# Fitting a minibinder to PilM

How does a small protein grip a surface where greasy side chains lie among hydroxyls, amides and charges? Burying the first kind is favorable, but stripping water from the others has a price. That was the problem posed by this site on PilM, from Enterobacterales.

The target sequence: MTHWMMVFMVGLLTLTLVPPRHTEMNALSTQTTEAQAQAVATVSYINQINDTLYTHPQNDGVVDIAKPVFPLGPVNNLRTQGKTWVYQPDYPGLMNALINASLSSSLVGRVYNRQLFDHTGLSTGLMAPTSIPDGSIVYIN

The starting minibinder, 81 residues long: FKHRHRKEVAEFREITREGAKKPPEIRDKVIDIMLKKDRVVNRAYWKSKQTSDPKELERIQRKVLEAFNKAKREVEEVINS

Backbone model:
């Protein structure tokens, strides 16, 4: 087992050890743990999509592959103009978990008024497809 | 693994933020460079979690560093053109 795997596993475990006498802290810790699992599953999904596109190129539409288990709820994809939009509802803690689950997340953000804003709140200049609901968290790859 | 590249991640984030302020044609080129780098780096990071071989980890780390350095050079060329 690699040192990185041990550090990652310990980091996830320590996030769940919030003292039980603080109900709000316990609820936040639980959501943070689930958000981390959701983010890892999202990155796995993105990698599987990219593997599929490598062997079966596709310019537009949903990349039809088996989805990982998503503890907080379904994650969807839509490919348009050579970019894959992986989107899901904005669950508490998910944005930070997505950033942490990848080494570099250049276009992770939120959709507001069909515009993609990065995690710092700055407009990326990209317009989201109409099928992606406002308020969604998006990872573009 | 991830902390070994914190400097490269931070430097790349700063230069791509500068690119986001440029006219749309330059901004779009920067976005394409960013996505190309993400595909290489994030796949390599994913693979690094699945191996304990130190030689394979070192190879993956070098590939990540090279991808960041290449992307940074390409962005600098585009925004300074």
């Amino acid at each position: 087992m690699t040192h990185w795997m041990m550090v990652f596993m310990v980091g996830l475990l320590t996030l769940t050890l919030v003292p039980p006498r603080h109900t709000e802290m316990n609820a936040l810790s639980t959501q943070t743990t689930e958000a981390q699992a959701q983010a890892v599953a999202t990155v796995s999904y993105i990698n599987q999509i990219n593997d599929t596109l490598y062997t079966h190129p596709q310019n537009d539409g949903v990349v039809d592959i088996a989805k990982p288990v998503f503890p907080l709820g379904p994650v969807n994809n839509l490919r348009t103009q050579g970019k894959t939009w992986v989107y899901q509802p904005d669950y508490p803690g998910l944005m930070n978990a997505l950033i942490n689950a990848s080494l570099s997340s250049s276009l992770v953000g939120r959709v507001y008024n069909r515009q993609l804003f990065d995690h710092t709140g700055l407009s990326t200049g990209l317009m989201a497809p109409t099928s992606i609901p406002d308020g969604s968290i998006v990872y573009i790859n | 693994f991830k902390h070994r590249h914190r400097k490269e991640v931070a430097e790349f984030r700063e230069i791509t933020r500068e690119g986001a302020k440029k006219p749309p044609e330059i901004r779009d080129k920067v976005i394409d460079i960013m996505l190309k780098k993400d595909r290489v780096v994030n796949r390599a990071y994913w693979k690094s979690k699945q191996t304990s071989d130190p030689k394979e980890l070192e190879r993956i780390q070098r590939k990540v560093l090279e991808a960041f350095n290449k992307a940074k050079r390409e962005v600098e060329e585009v925004i300074n053109s």

Every structure and outcome here was computed by prediction, and none was measured. Each candidate was built on the best design so far, the incumbent, and compared with it.

## E14D and L35I

Against the starting design, E14D with L35I won on predicted binding by a wide margin. Binder position 14, in helix 1, made no steady contact before or after. In helix 2, Ile35 lay against the target's Lys83, Leu107, Ile140 and Asn141, as leucine had. But the binder shifted, and its Asp38 gained a hydrogen bond to target Tyr139. Isoleucine's branching may have reseated the helix, although neither mutation was tested alone. Both were carried forward.

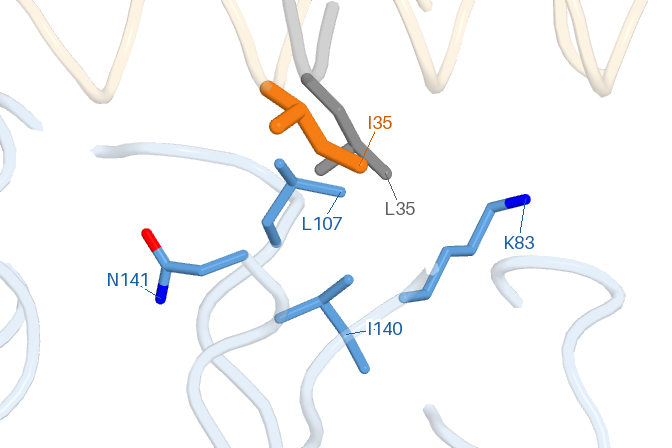
L35I beside target Lys83, Leu107, Ile140 and Asn141, with the old side chain gray, the new one orange and the target's residues blue. Throughout, dashed lines are the polar contacts of just the one model drawn; the text counts only contacts that most of the models share.

## D38Y and K49I

With D38Y and K49I, predicted binding came out far weaker than the incumbent's. The binder's Asp38 had hydrogen-bonded to target Ser105 and Tyr139, and its Lys49 had rested on target Val40. The candidate could not be placed reliably, so crowding by tyrosine remained only a plausible explanation.

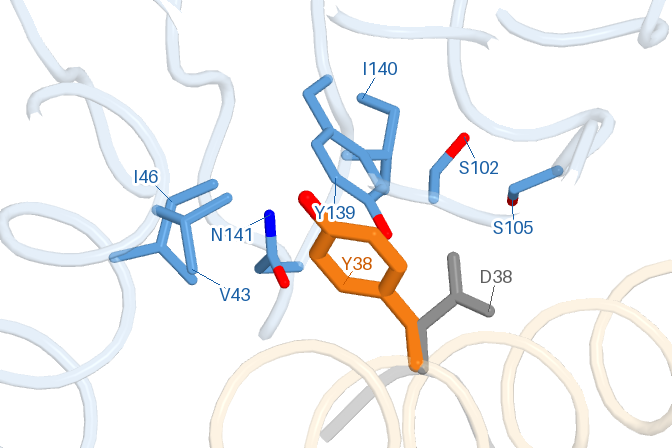
D38Y, overlaid on the incumbent's pose, near target Ser105 and Tyr139.

## D28A and R39N

As I read the prediction, D28A with R39N was a large loss for binding. Binder Ala28 gave up aspartate's salt bridge to target Lys83. Binder Asn39 hydrogen-bonded to target Asn141, whereas arginine had only grazed target Asn50. The pose moved, and the new bond apparently could not repay the lost charge pair and packing.

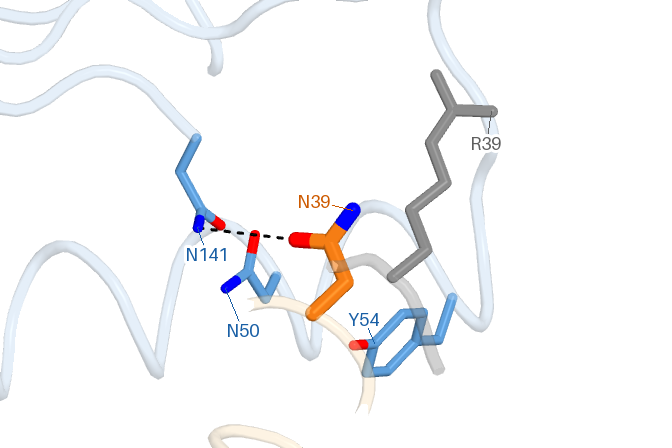
R39N near target Asn50, Tyr54 and Asn141.

## R17D, V41A and R43A

Next came R17D, V41A and R43A, and modelled binding worsened sharply. The binder's Asp17 sat near a like charge, target Asp118. Its Ala41 scarcely reached target Leu103, which valine had covered along with Ser102, and its Ala43 lost the salt bridge to target Asp51. Any of these could have contributed.

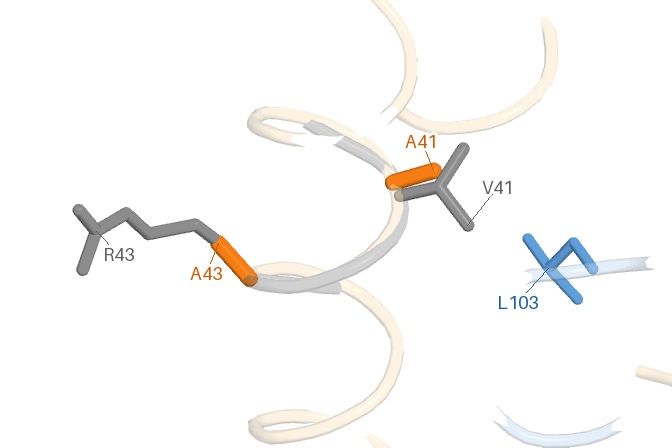
V41A and R43A, with the old binder overlaid on the new pose and target Leu103 shown.

## H3K, R27L and N42Y

Against the incumbent, H3K, R27L and N42Y lost heavily on predicted binding. The binder's His3 and Arg27 had made little or no contact, but its Asn42 had hydrogen-bonded to target Tyr139 and Asn141. No trustworthy pose emerged, though a bulky ring at that close-fitting position seemed the likeliest cause.

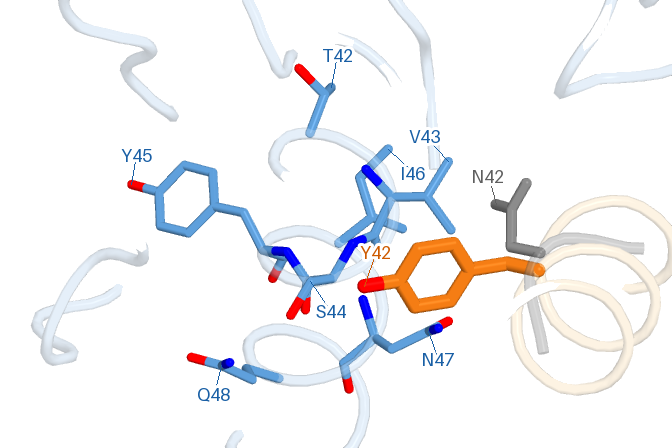
N42Y, overlaid on the incumbent's pose, near target Val43, Ile46 and Asn47.

## K49I and F68E

With K49I and F68E, computed binding came out much weaker. Binder Ile49 still touched target Val40, as lysine had. Phe68, in binder helix 3, had leaned on target Leu103, whereas glutamate found no steady partner. That suggested a cost for removing hydrophobic cover from the leucine.

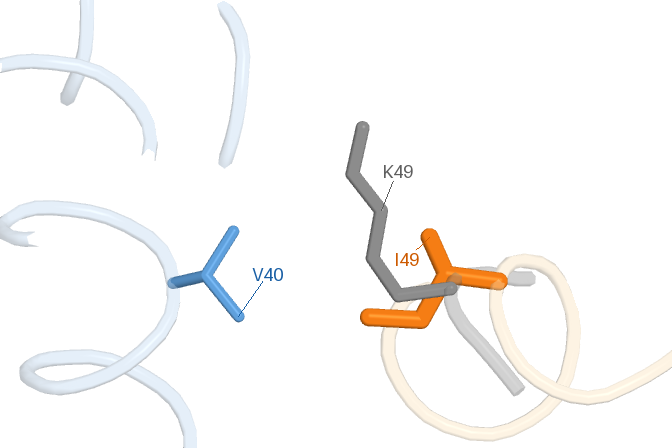
K49I beside target Val40.

## I35Y and Y45L

To my eye, I35Y with Y45L was a large predicted loss. Binder Ile35 had nestled between target Lys83 and Leu107, while binder Tyr45 had spanned target Val40, Val43 and Ala101. Perhaps one mutation overfilled its space and the other underfilled it, but no reliable pose was available to check.

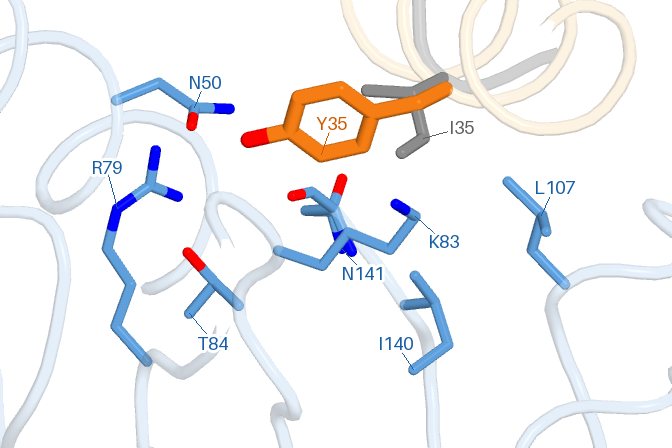
I35Y, overlaid on the incumbent's pose, among target Lys83, Leu107, Ile140 and Asn141.

## K37L and R43A

Then it was the turn of K37L and R43A: predicted binding worsened greatly. Binder Lys37 had only brushed the target, and leucine made no lasting contact. Binder Ala43 again surrendered arginine's packing on target Asn47 and its salt bridge to Asp51, and the pose shifted. The missing arginine looked the stronger suspect.

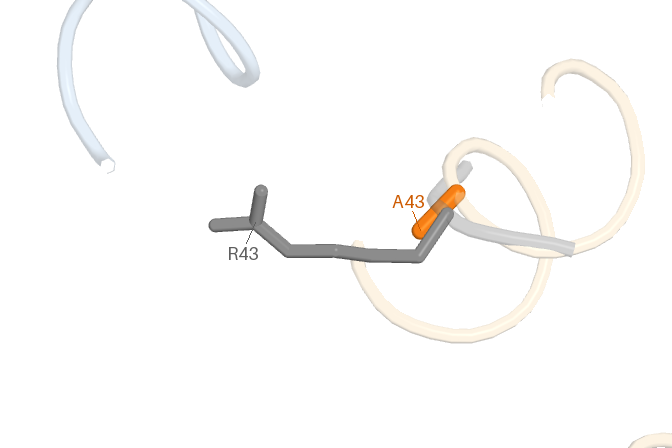
R43A, with the old binder overlaid on the new pose and no target residue close enough to draw.

## K37R and R43E

Against the incumbent, K37R with R43E lost on predicted binding. Binder Arg37 gained a hydrogen bond to the backbone of target Ser102. Binder Glu43 kept contact with target Asn47 but faced Asp51 with a like charge. Every candidate that removed Arg43 had fallen back, consistent with a preference for positive charge there.

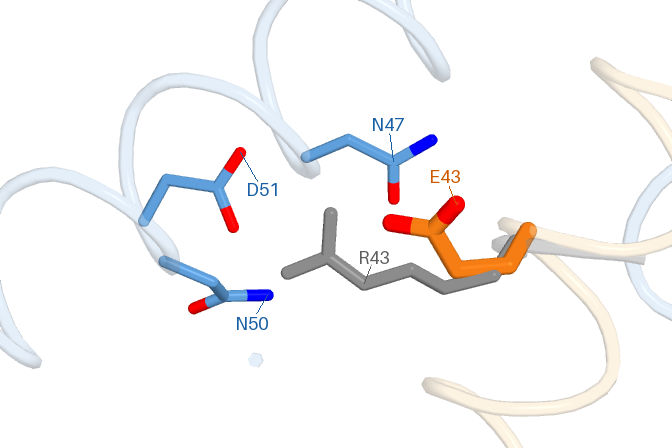
R43E near target Asn47, Asn50 and Asp51.

## I31T, K37I and R39V

With I31T, K37I and R39V, modelled binding came out far weaker. The binder's Ile31 had rested against target Lys83 and Leu126, while its Lys37 and Arg39 had hardly engaged. Smaller, polar threonine may have spoiled that packing, but the candidate's placement was too uncertain to tell.

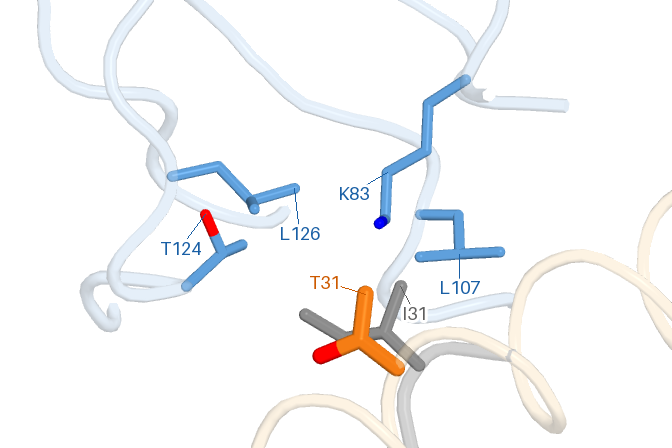
I31T, overlaid on the incumbent's pose, near target Lys83 and Leu126.

## N42F

As I saw it, N42F alone was a loss for predicted binding. The ring reached further than asparagine, adding target Ile46, Ala101 and Ser102, and the backbone hydrogen bond to target Asn47 survived. However, the side-chain bonds to target Tyr139 and Asn141 vanished. Extra packing seemed a poor exchange for satisfying polar groups.

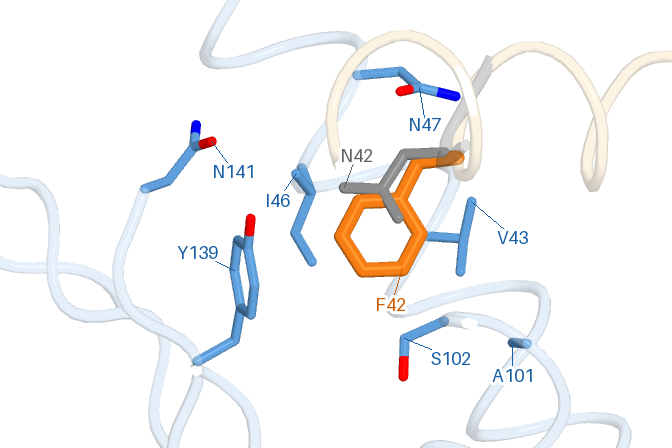
N42F among target Val43, Ile46, Tyr139 and Asn141.

## N42H

When the mutation was N42H, computed binding also worsened. Histidine kept the hydrogen bond to target Tyr139 but lost those to Asn47 and Asn141. The binder shifted, its Tyr45 leaving target Val43 and its Lys49 leaving target Val40. Polarity alone was apparently insufficient, and size probably mattered too.

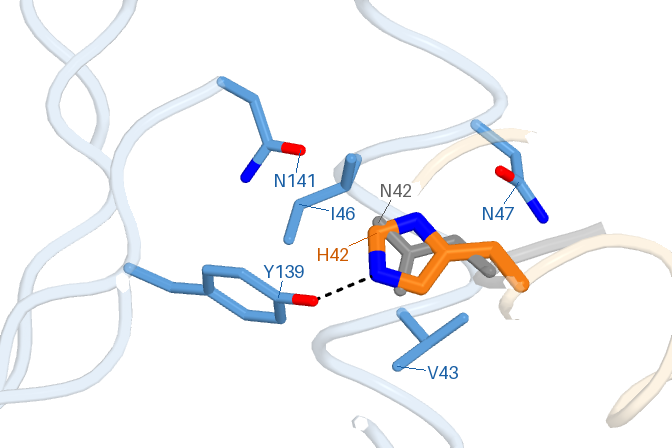
N42H near target Asn47, Tyr139 and Asn141.

## D28Q and I31K

Against the incumbent, D28Q with I31K lost badly on predicted binding. Both original binder residues had engaged target Lys83, Asp28 through charge and Ile31 through packing. Removing the acid while adding a lysine could have turned attraction into repulsion, although no dependable pose confirmed it.

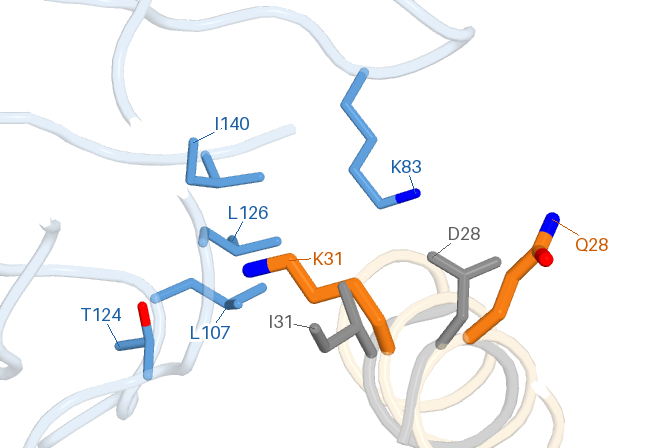
I31K and D28Q, overlaid on the incumbent's pose, near target Lys83 and Leu126.

## W46I

With W46I, predicted binding came out stronger than the incumbent's. The binder's tryptophan had lain against target Ser44; isoleucine kept that contact and added target Val43. Binder Asp38 also gained contact with target Leu107. A compact, branched side chain seemed to fit this target helix better, and the mutation was carried forward.

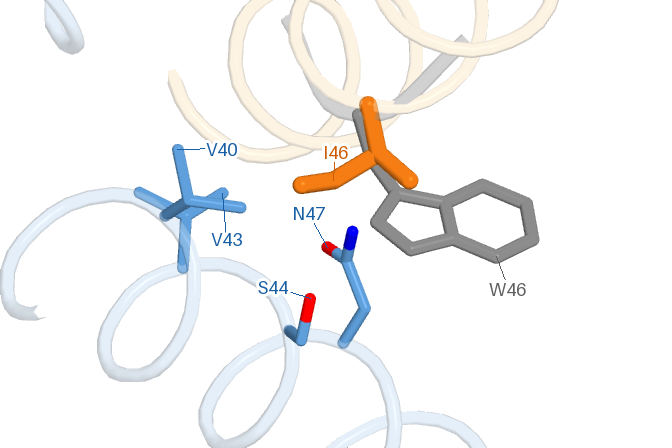
W46I beside target Val40, Val43, Ser44 and Asn47.

## R4P, A20V and K49L

On my reading, R4P, A20V and K49L together were a gain for modelled binding. Binder Val20 reached target Leu122 and Thr124, where alanine had made no steady contact, and binder Arg17 gained a hydrogen bond to target Thr120. The binder's Leu49 kept lysine's contact with target Val40, and its position 4 stayed unengaged. Better packing of helix 1 was a reasonable explanation, though no mutation was isolated. All three joined the incumbent.

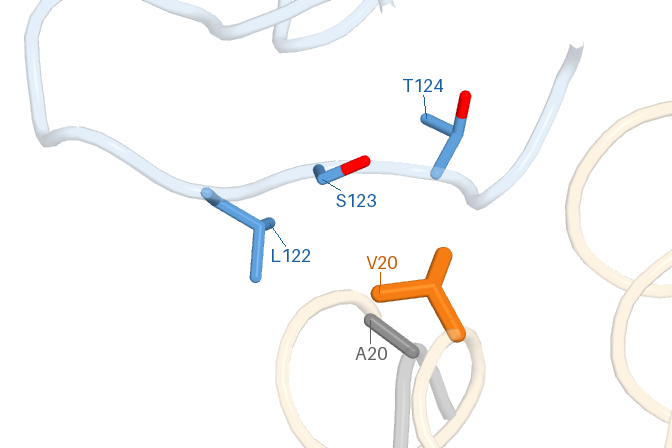
A20V beside target Leu122, Ser123 and Thr124.

## R17V, I35Q and N42S

For R17V, I35Q and N42S, the verdict was that predicted binding held about level. Binder Val17 kept target Leu122 but lost the bond to Thr120, which binder Arg13 picked up along with a salt bridge to target Asp118. Binder Gln35 retained only target Leu107, while the binder's small Ser42 hydrogen-bonded to target Tyr139 and Asn141. Gains and losses may have cancelled, and the incumbent stayed.

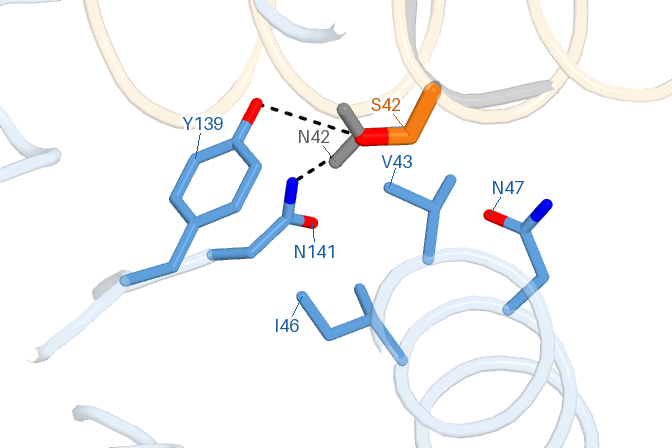
N42S near target Asn47, Tyr139 and Asn141.

## R4P, E14D, A20V, L35I, W46I and K49L together

The best design carried these six mutations and ranked far above the start in predicted binding, with a confidently modelled interface.

Its sequence: FKHPHRKEVAEFRDITREGVKKPPEIRDKVIDIMIKKDRVVNRAYIKSLQTSDPKELERIQRKVLEAFNKAKREVEEVINS

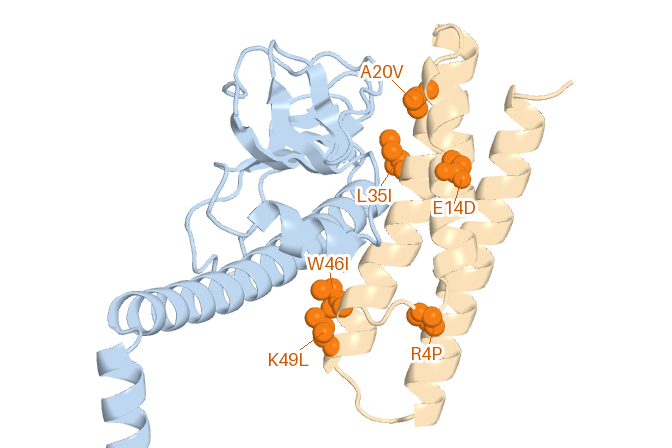
The whole final complex, with the target pale blue, the binder pale orange and side chains that differ from the start as orange spheres.

So what did PilM want? The predictions favored an interface carried by binder helix 2, with branched hydrophobic residues at 31 and 35 against target Leu126 and Leu107. Further along, the binder's Tyr45, Ile46 and Leu49 covered target Val40 and Val43. Its Val41 and Phe68 sheltered target Leu103, and its Val20 extended the packing to target Leu122.

Between those patches, the predictions favored aspartate at binder position 38 and a small hydrogen-bonding residue at 42, both facing target Tyr139. They also favored binder Arg43 opposite target Asp51, and an acid near target Lys83, supplied in the final model by binder Asp32. The things to avoid were rings at binder position 42 and, less certainly because those mutations came in groups, tyrosine at 35 or 38, lost cover on target Leu103, and like charges beside the target's Asp51, Lys83 or Asp118.